# A nanobody interface on an NTF2 family protein

The surface covered by the nanobody is built from helix, strands and loops of a nuclear transport factor 2 (NTF2) family protein from Pseudomonadaceae. It is rich in aliphatic and aromatic side chains, with a few polar groups among them.

Target sequence: MAHKPYEGAPAVNLILNTVLQVFEGFRYHRELASAEGRDVVLEFSASVGDRELKGIDLIRFDETGRIIEFEVMVRPMSGLQALGDEMKRRLAAYGGS

Starting nanobody: EVQLVESGGGLVQPGRSLTLSCAASGFTVSTAYMGWYRQAPGKQRELVAAILASIIRYADSVKGRFTISRDNAKNSIYLQMNSLRPEDTALYYCAAQVFPFFLETYWGQGTQVTVSS

Predicted complex (target, then binder):
Amino acid sequence: MAHKPYEGAPAVNLILNTVLQVFEGFRYHRELASAEGRDVVLEFSASVGDRELKGIDLIRFDETGRIIEFEVMVRPMSGLQALGDEMKRRLAAYGGS
Amino acid sequence: EVQLVESGGGLVQPGRSLTLSCAASGFTVSTAYMGWYRQAPGKQRELVAAILASIIRYADSVKGRFTISRDNAKNSIYLQMNSLRPEDTALYYCAAQVFPFFLETYWGQGTQVTVSS
Repeated sequence: MAHKPYEGAPAVNLILNTVLQVFEGFRYHRELASAEGRDVVLEFSASVGDRELKGIDLIRFDETGRIIEFEVMVRPMSGLQALGDEMKRRLAAYGGS
Repeated sequence: EVQLVESGGGLVQPGRSLTLSCAASGFTVSTAYMGWYRQAPGKQRELVAAILASIIRYADSVKGRFTISRDNAKNSIYLQMNSLRPEDTALYYCAAQVFPFFLETYWGQGTQVTVSS
């Protein structure tokens, strides 16, 4: 039984739109780059409800200037938990709950 | 829906200036990786300038002559092109890789810049 991540664009769009709705006050702050600018770290802050969170985006560019790697780290656990809970709530409601 | 609409292209004489604009909708430019690319006839599309947060990148061929900027209130980016040369002639595209999934690229339709005497 193939596990399918062959869900189409609607499922991807739902996830993207849900994340955009959950974060409030998203801002980048500290910005660090390697000498050649290929690797970049962007520190951000945001809120989910009354919980504040901070994180970093680890980003790598290819030689054509496109982002080819993207990784997110978030703190504190209570903020990460709030994000997870709200994402779960919204996605469950969309899926016919 | 993500949409990018370029404007400001045209025919100009060498040494003159031109400003390109890209209006974005469906996302916020302040948190996106935005860029200008160009494609001359018979050539591959190449990066001209890009902006992510406060980090700005330029192709070597345009450094010192072109300036990328962002206006968050108008949800737009711009490319100020000074000291234009015939080799800057190309179709210029606005592009975005949008938070939170920076790996998908959205493209505008392009605006033509022609530099000739």

All structures here are models, and every effect on binding is predicted from them rather than measured. Residues are numbered sequentially along each chain, without an antibody numbering scheme. Changed residues always belong to the binder, and the residues they touch to the target. Each mutant is compared with the parent sequence, the best design up to that point.

## The three CDRs across the target surface

The first mutant combines p.Thr31Ala, p.Ser54His and p.Leu103Ile. In the binder, Thr31 (CDR1) touches target Phe26, Ser54 (CDR2) hydrogen-bonds to Glu31, and Leu103 (CDR3) meets Ile67 and Ile68. Predicted affinity falls. No reliable pose emerges, and the three effects cannot be separated.

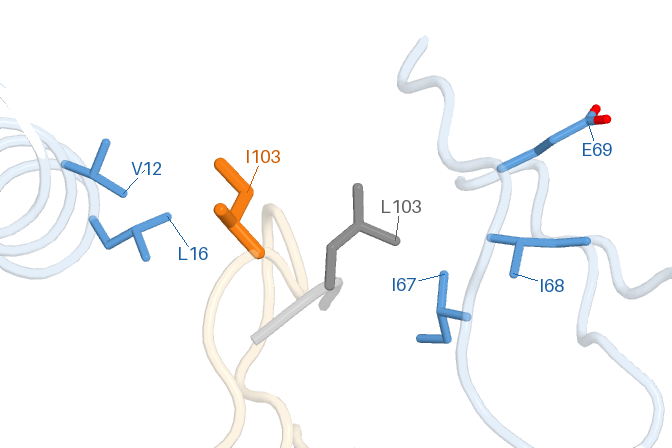
Binder p.Leu103Ile near target Leu16, Ile67 and Ile68, with the old side chain gray, the new one orange and target residues blue. In every panel, a dashed line is a polar contact in that particular model; the description keeps to bonds found in a majority of the models.

The change p.Tyr33Phe alters a CDR1 residue that contacts Phe61, Gly65 and Ile67 and hydrogen-bonds to the Gly65 backbone. The mutant is a poorer predicted binder. Its placement is uncertain, but the ring is retained, which suggests that the hydroxyl matters here.

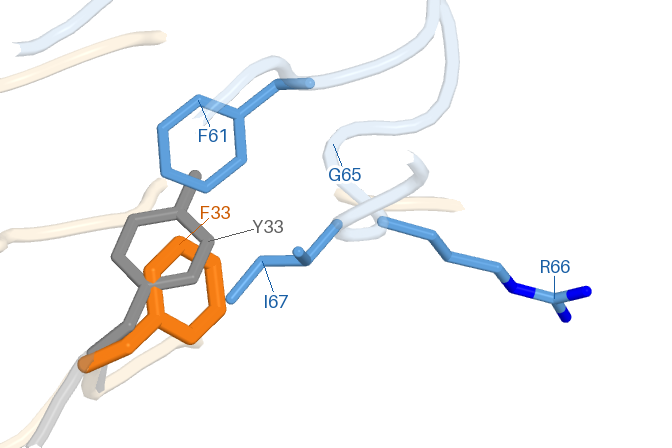
Binder p.Tyr33Phe beside target Phe61, Gly65 and Ile67.

In CDR2, p.Ala53Leu enlarges a side chain lying against Tyr28, Glu31 and Leu42. The modelled interaction gets weaker. There is no dependable pose, though leucine may crowd these neighbours.

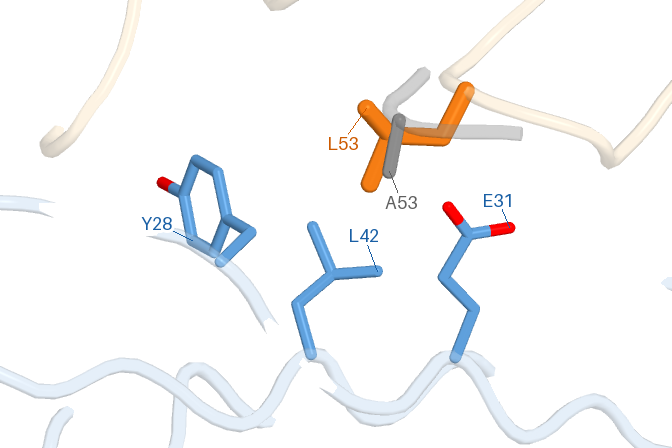
Binder p.Ala53Leu among target Tyr28, Glu31 and Leu42.

In CDR3, p.Pro100Met replaces a proline resting on the helical residues Leu16 and Val19. This is computed to be unfavorable. The geometry is unresolved; proline's rigid ring may help to shape the loop.

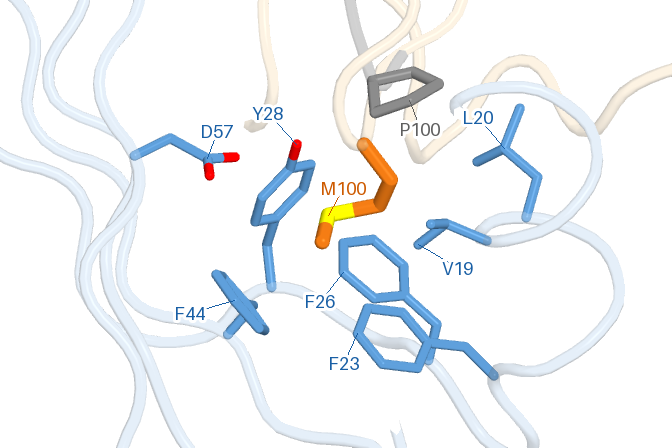
Binder p.Pro100Met near target Val19, Phe23 and Phe26.

Together, p.Tyr33Gly, p.Ser54Pro and p.Ile55Arg alter the tyrosine at the Gly65 loop, the serine bonded to Glu31, and an isoleucine touching Glu31 and Val40. Predicted affinity is much lower. No trustworthy pose results, and losing both a ring and a hydrogen-bond donor is a plausible but unproven cause.

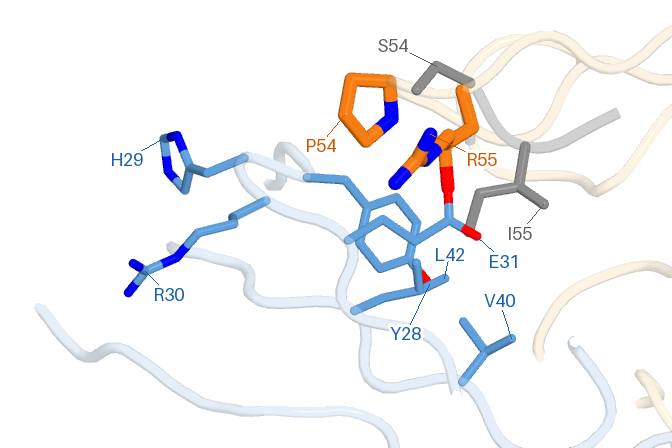
Binder p.Ile55Arg and p.Ser54Pro near target Glu31, Val40 and Leu42.

The next mutant carries p.Ala53Pro and p.Ile55Asn, both at residues touching Glu31, and p.Phe99Ile, at a CDR3 ring meeting Phe23 and Phe26. It is a far poorer predicted binder. It cannot be placed reliably; altered loop shape and reduced hydrophobic surface could both contribute.

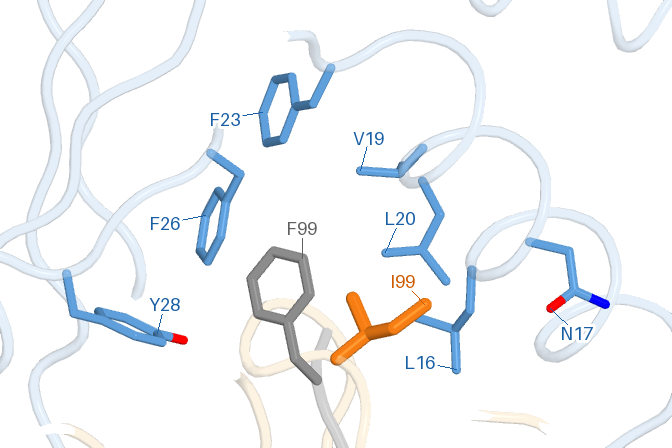
Binder p.Phe99Ile near target Leu20, Phe23 and Phe26.

Another combination joins p.Ala53Val, p.Arg57Asn and p.Phe99Met. The alanine touches Tyr28, Glu31 and Leu42, the arginine Phe61, and the phenylalanine Phe23 and Phe26. Predicted affinity rises, and this mutant replaces the starting design as the parent sequence. Binder Val53 keeps the alanine's partners, Asn57 meets Gly65, and Met99 lies against Phe26 and Tyr28. The nanobody shifts, bringing its Pro100 onto target Phe23 and taking its Gln97 away from Ile67. Flexible methionine may permit this reseating, but no change can be credited alone.

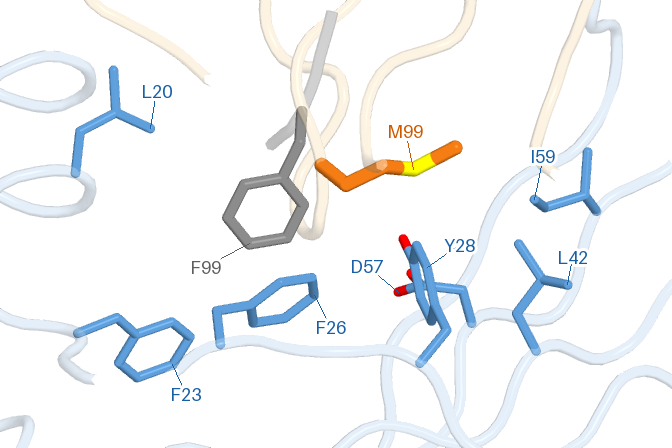
Binder p.Phe99Met among target Phe23, Phe26 and Tyr28.

On this background come p.Ile55His, p.Pro100Leu and p.Thr105Leu. The isoleucine contacts Glu31 and Val40, the proline now sits among Phe23, Phe26 and Phe44, and the threonine grazes Tyr6. The modelled interaction gets much weaker. In a shifted pose, binder His55 bonds to the Gly37 backbone, Leu100 moves to Ile59 and Phe70, and Leu105 stays peripheral. Losing the proline's fit in the aromatic cluster may be part of the cost.

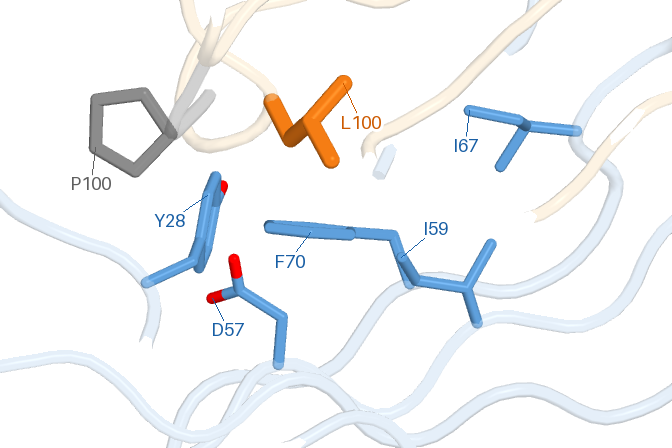
Binder p.Pro100Leu near target Ile59 and Phe70, with the old binder superposed on the new pose.

## CDR2 beside target Tyr28 and Glu31

With p.Val53Tyr, a ring replaces the valine that touches Tyr28, Glu31 and Leu42. Predicted affinity falls sharply. No pose is convincing, and the rigid ring is probably too bulky for the site.

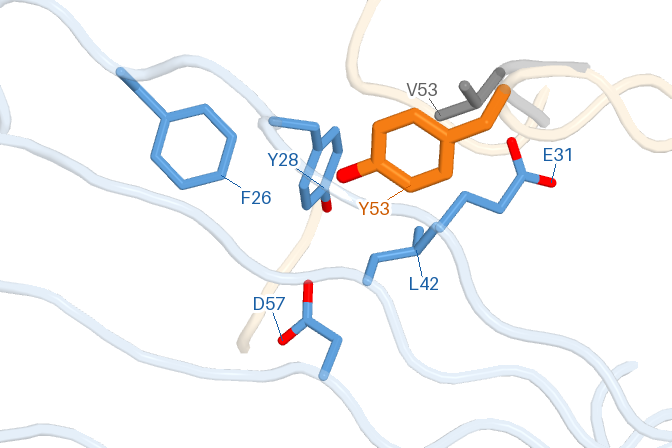
Binder p.Val53Tyr, superposed on the earlier pose, near target Tyr28, Glu31 and Leu42.

The change p.Val53Gln puts an amide among the same neighbours. The result is a better predicted binder and becomes the parent sequence. Binder Gln53 touches only Tyr28, while binder Tyr106 gains a hydrogen bond to Asn13. A flexible, polar chain may be easier to accommodate beside the glutamate than leucine or tyrosine, although the distant bond could also contribute.

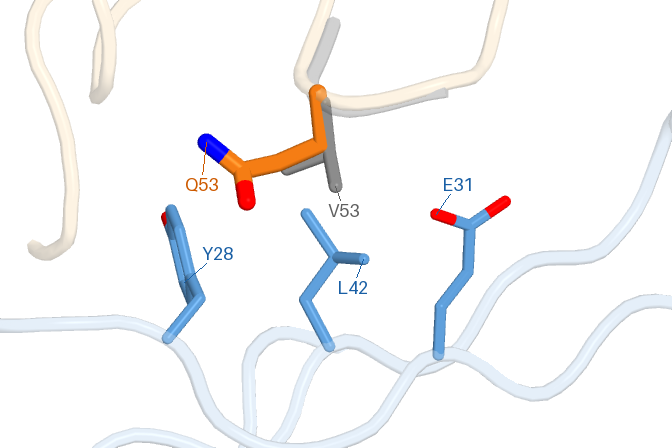
Binder p.Val53Gln beside target Tyr28, Glu31 and Leu42.

One position along, p.Ser54Phe replaces the serine hydrogen-bonded to Glu31. This is computed to be strongly unfavorable. The ring lies against Glu31, and binder Tyr106 loses its bond to Asn13. Covering a carboxylate without giving it a polar partner is probably costly.

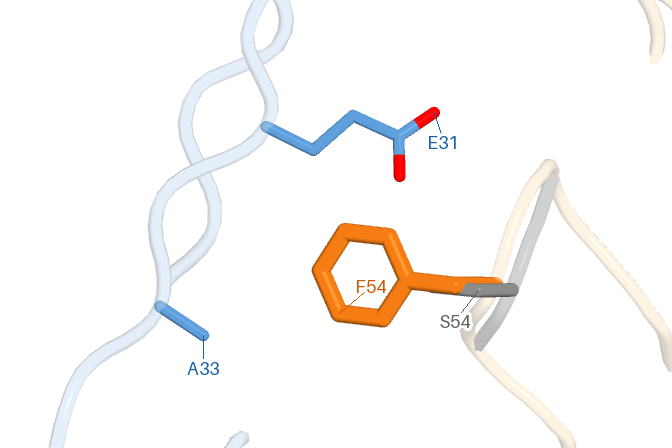
Binder p.Ser54Phe with target Glu31 and Ala33.

In p.Ser54Asp, that same partner of Glu31 becomes an acid. Predicted affinity is lower. Two negative charges now lie close together, so repulsion probably replaces the hydrogen bond.

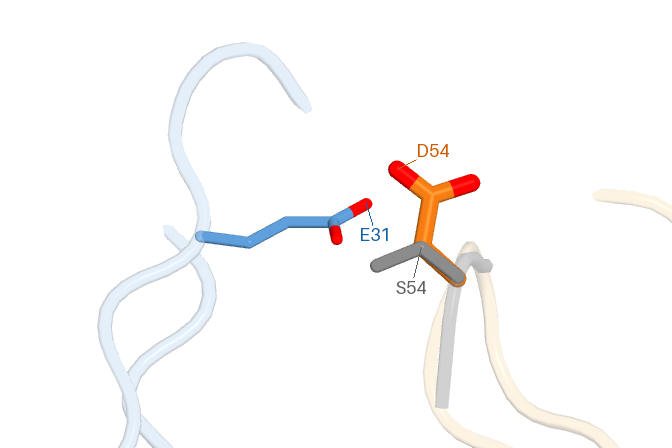
Binder p.Ser54Asp opposite target Glu31.

## CDR3 and the target's N-terminal region

The change p.Thr105Phe enlarges a residue that only brushes Tyr6. The modelled interaction gets far weaker. No reliable pose is available, and the slight original contact does not explain so large an effect.

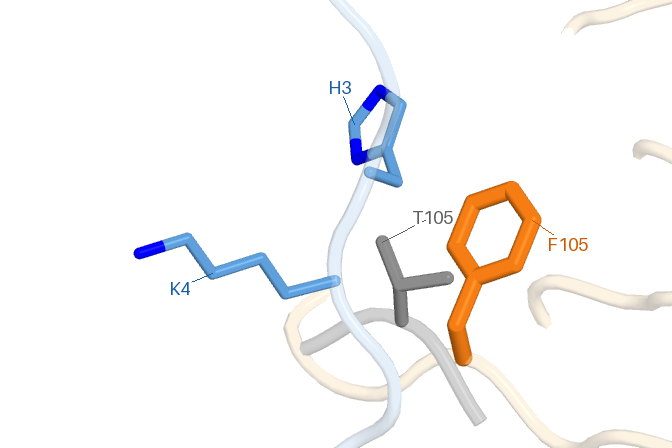
Binder p.Thr105Phe near target His3 and Lys4.

Next, p.Tyr106Pro removes a tyrosine that hydrogen-bonds to Asn13 and leans on Leu16. Predicted affinity is higher, and the change is carried forward. Proline itself scarcely reaches Asn13, but binder Val2, Phe27 and Leu103 gain contacts with target Leu16, Leu20 and Val19, respectively. The compact residue seems to let the nanobody settle against the helix.

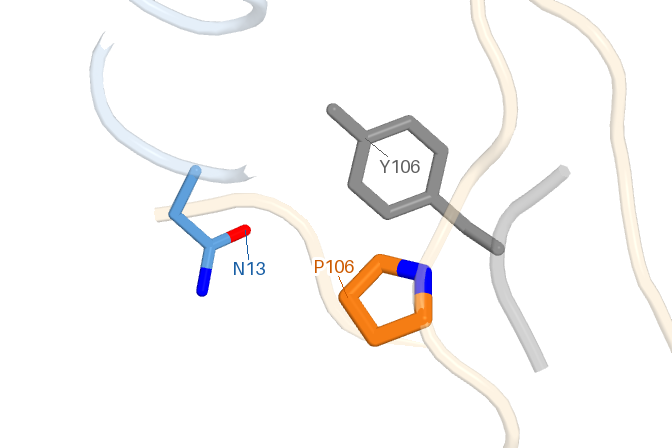
Binder p.Tyr106Pro near target Asn13, with the old binder superposed on the new pose.

With p.Val98Leu, a side chain touching Leu16 grows by one carbon. The modelled interaction gets stronger, giving a new parent sequence. Leucine spans Leu16 and Leu20, probably filling space along the helix. The backbone of binder Val2 also bonds to Asn13, while binder Thr105 reaches Leu16 and Pro106 reaches Val12.

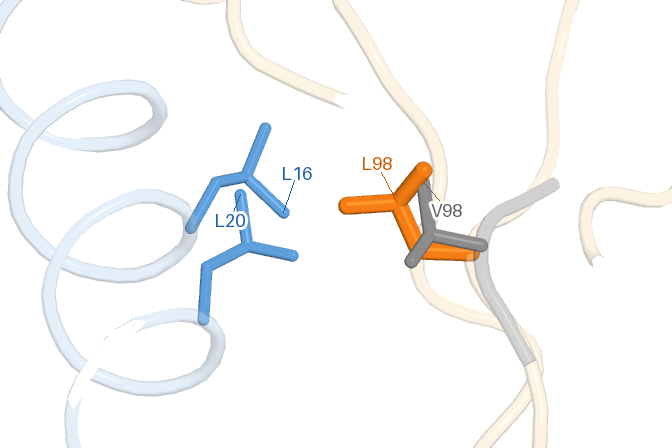
Binder p.Val98Leu against target Leu16 and Leu20.

## Hydrophobic contacts on the sheet and helix

In CDR2, p.Leu52Lys places a charge where leucine meets Leu42. Predicted affinity falls steeply. The pose is uncertain, but burying an ammonium group against a hydrophobic strand is a likely penalty.

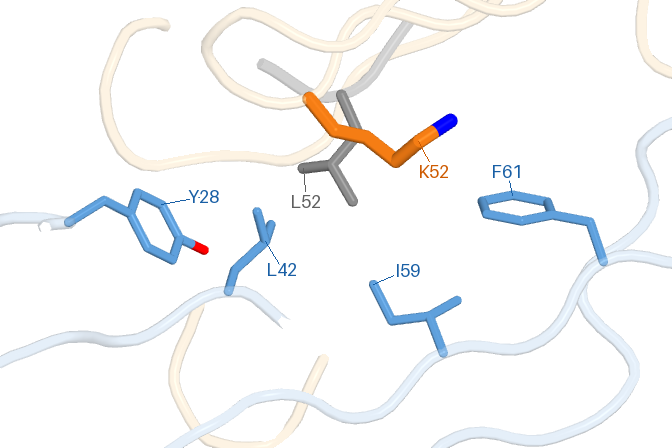
Binder p.Leu52Lys near target Leu42, Ile59 and Phe61.

The CDR3 change p.Phe102Leu replaces a ring lying on Ile67 and Phe70. Predicted affinity is essentially unchanged, and the parent sequence is retained. Leucine keeps both partners, suggesting that hydrophobicity matters more here than aromaticity.

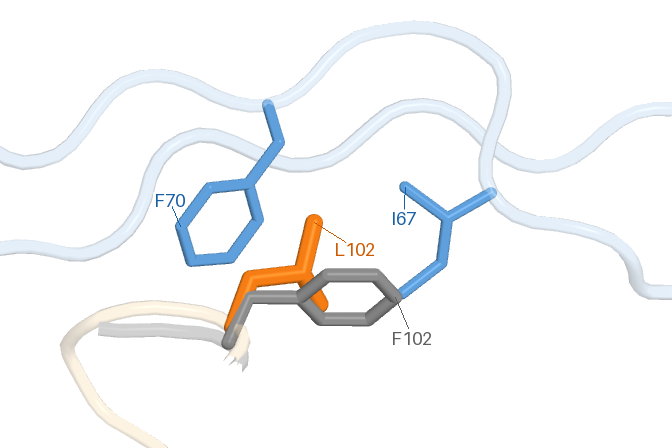
Binder p.Phe102Leu beside target Ile67 and Phe70.

The change p.Pro106Tyr restores tyrosine where proline touches Val12. This mutant is a poorer predicted binder. Tyrosine regains Leu16, but binder Val2 loses Asn13 and Leu16, and binder Leu103 loses Val19. This supports the inference that the large ring keeps other residues off the helix.

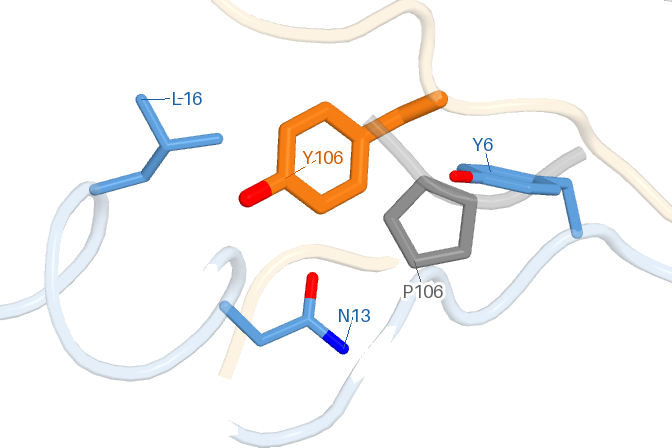
Binder p.Pro106Tyr near target Tyr6, Asn13 and Leu16, with the old binder superposed on the new pose.

## The whole interface

The best design carries p.Ala53Gln, p.Arg57Asn, p.Val98Leu, p.Phe99Met and p.Tyr106Pro. Its interface is modelled with confidence, and it is a far better predicted binder than the starting nanobody.

Final sequence: EVQLVESGGGLVQPGRSLTLSCAASGFTVSTAYMGWYRQAPGKQRELVAAILQSIINYADSVKGRFTISRDNAKNSIYLQMNSLRPEDTALYYCAAQLMPFFLETPWGQGTQVTVSS

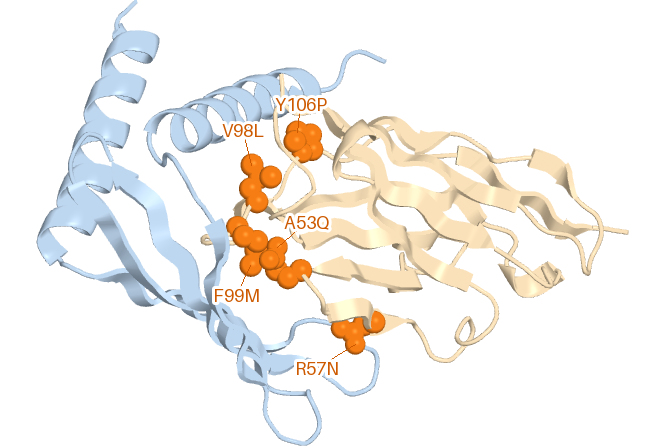
The final complex, with the target pale blue, the binder pale orange and side chains that differ from the start as orange spheres.

The predictions favor a hydrophobic CDR3. Binder Met99, Pro100 and Phe101 engage the target's aromatic residues, position 102 accepts phenylalanine or leucine against Ile67 and Phe70, and Leu98 and Leu103 cover the helix around target Leu16. Compact proline is preferred to tyrosine at binder position 106, even at the cost of a hydrogen bond.

In CDR2, they favor hydrophobic Leu52 against target Leu42, flexible, polar Gln53 beside Tyr28, and small Ser54 as a hydrogen-bond partner for Glu31. Tyrosine is preferred to phenylalanine at binder position 33, at least in the starting pose, whereas Asn57 and Met99 are supported only as part of a combination. The changes to avoid, on these predictions, are lysine at 52, leucine or tyrosine at 53, an acid or a bulky ring at 54, loss of proline at 100, and phenylalanine at 105.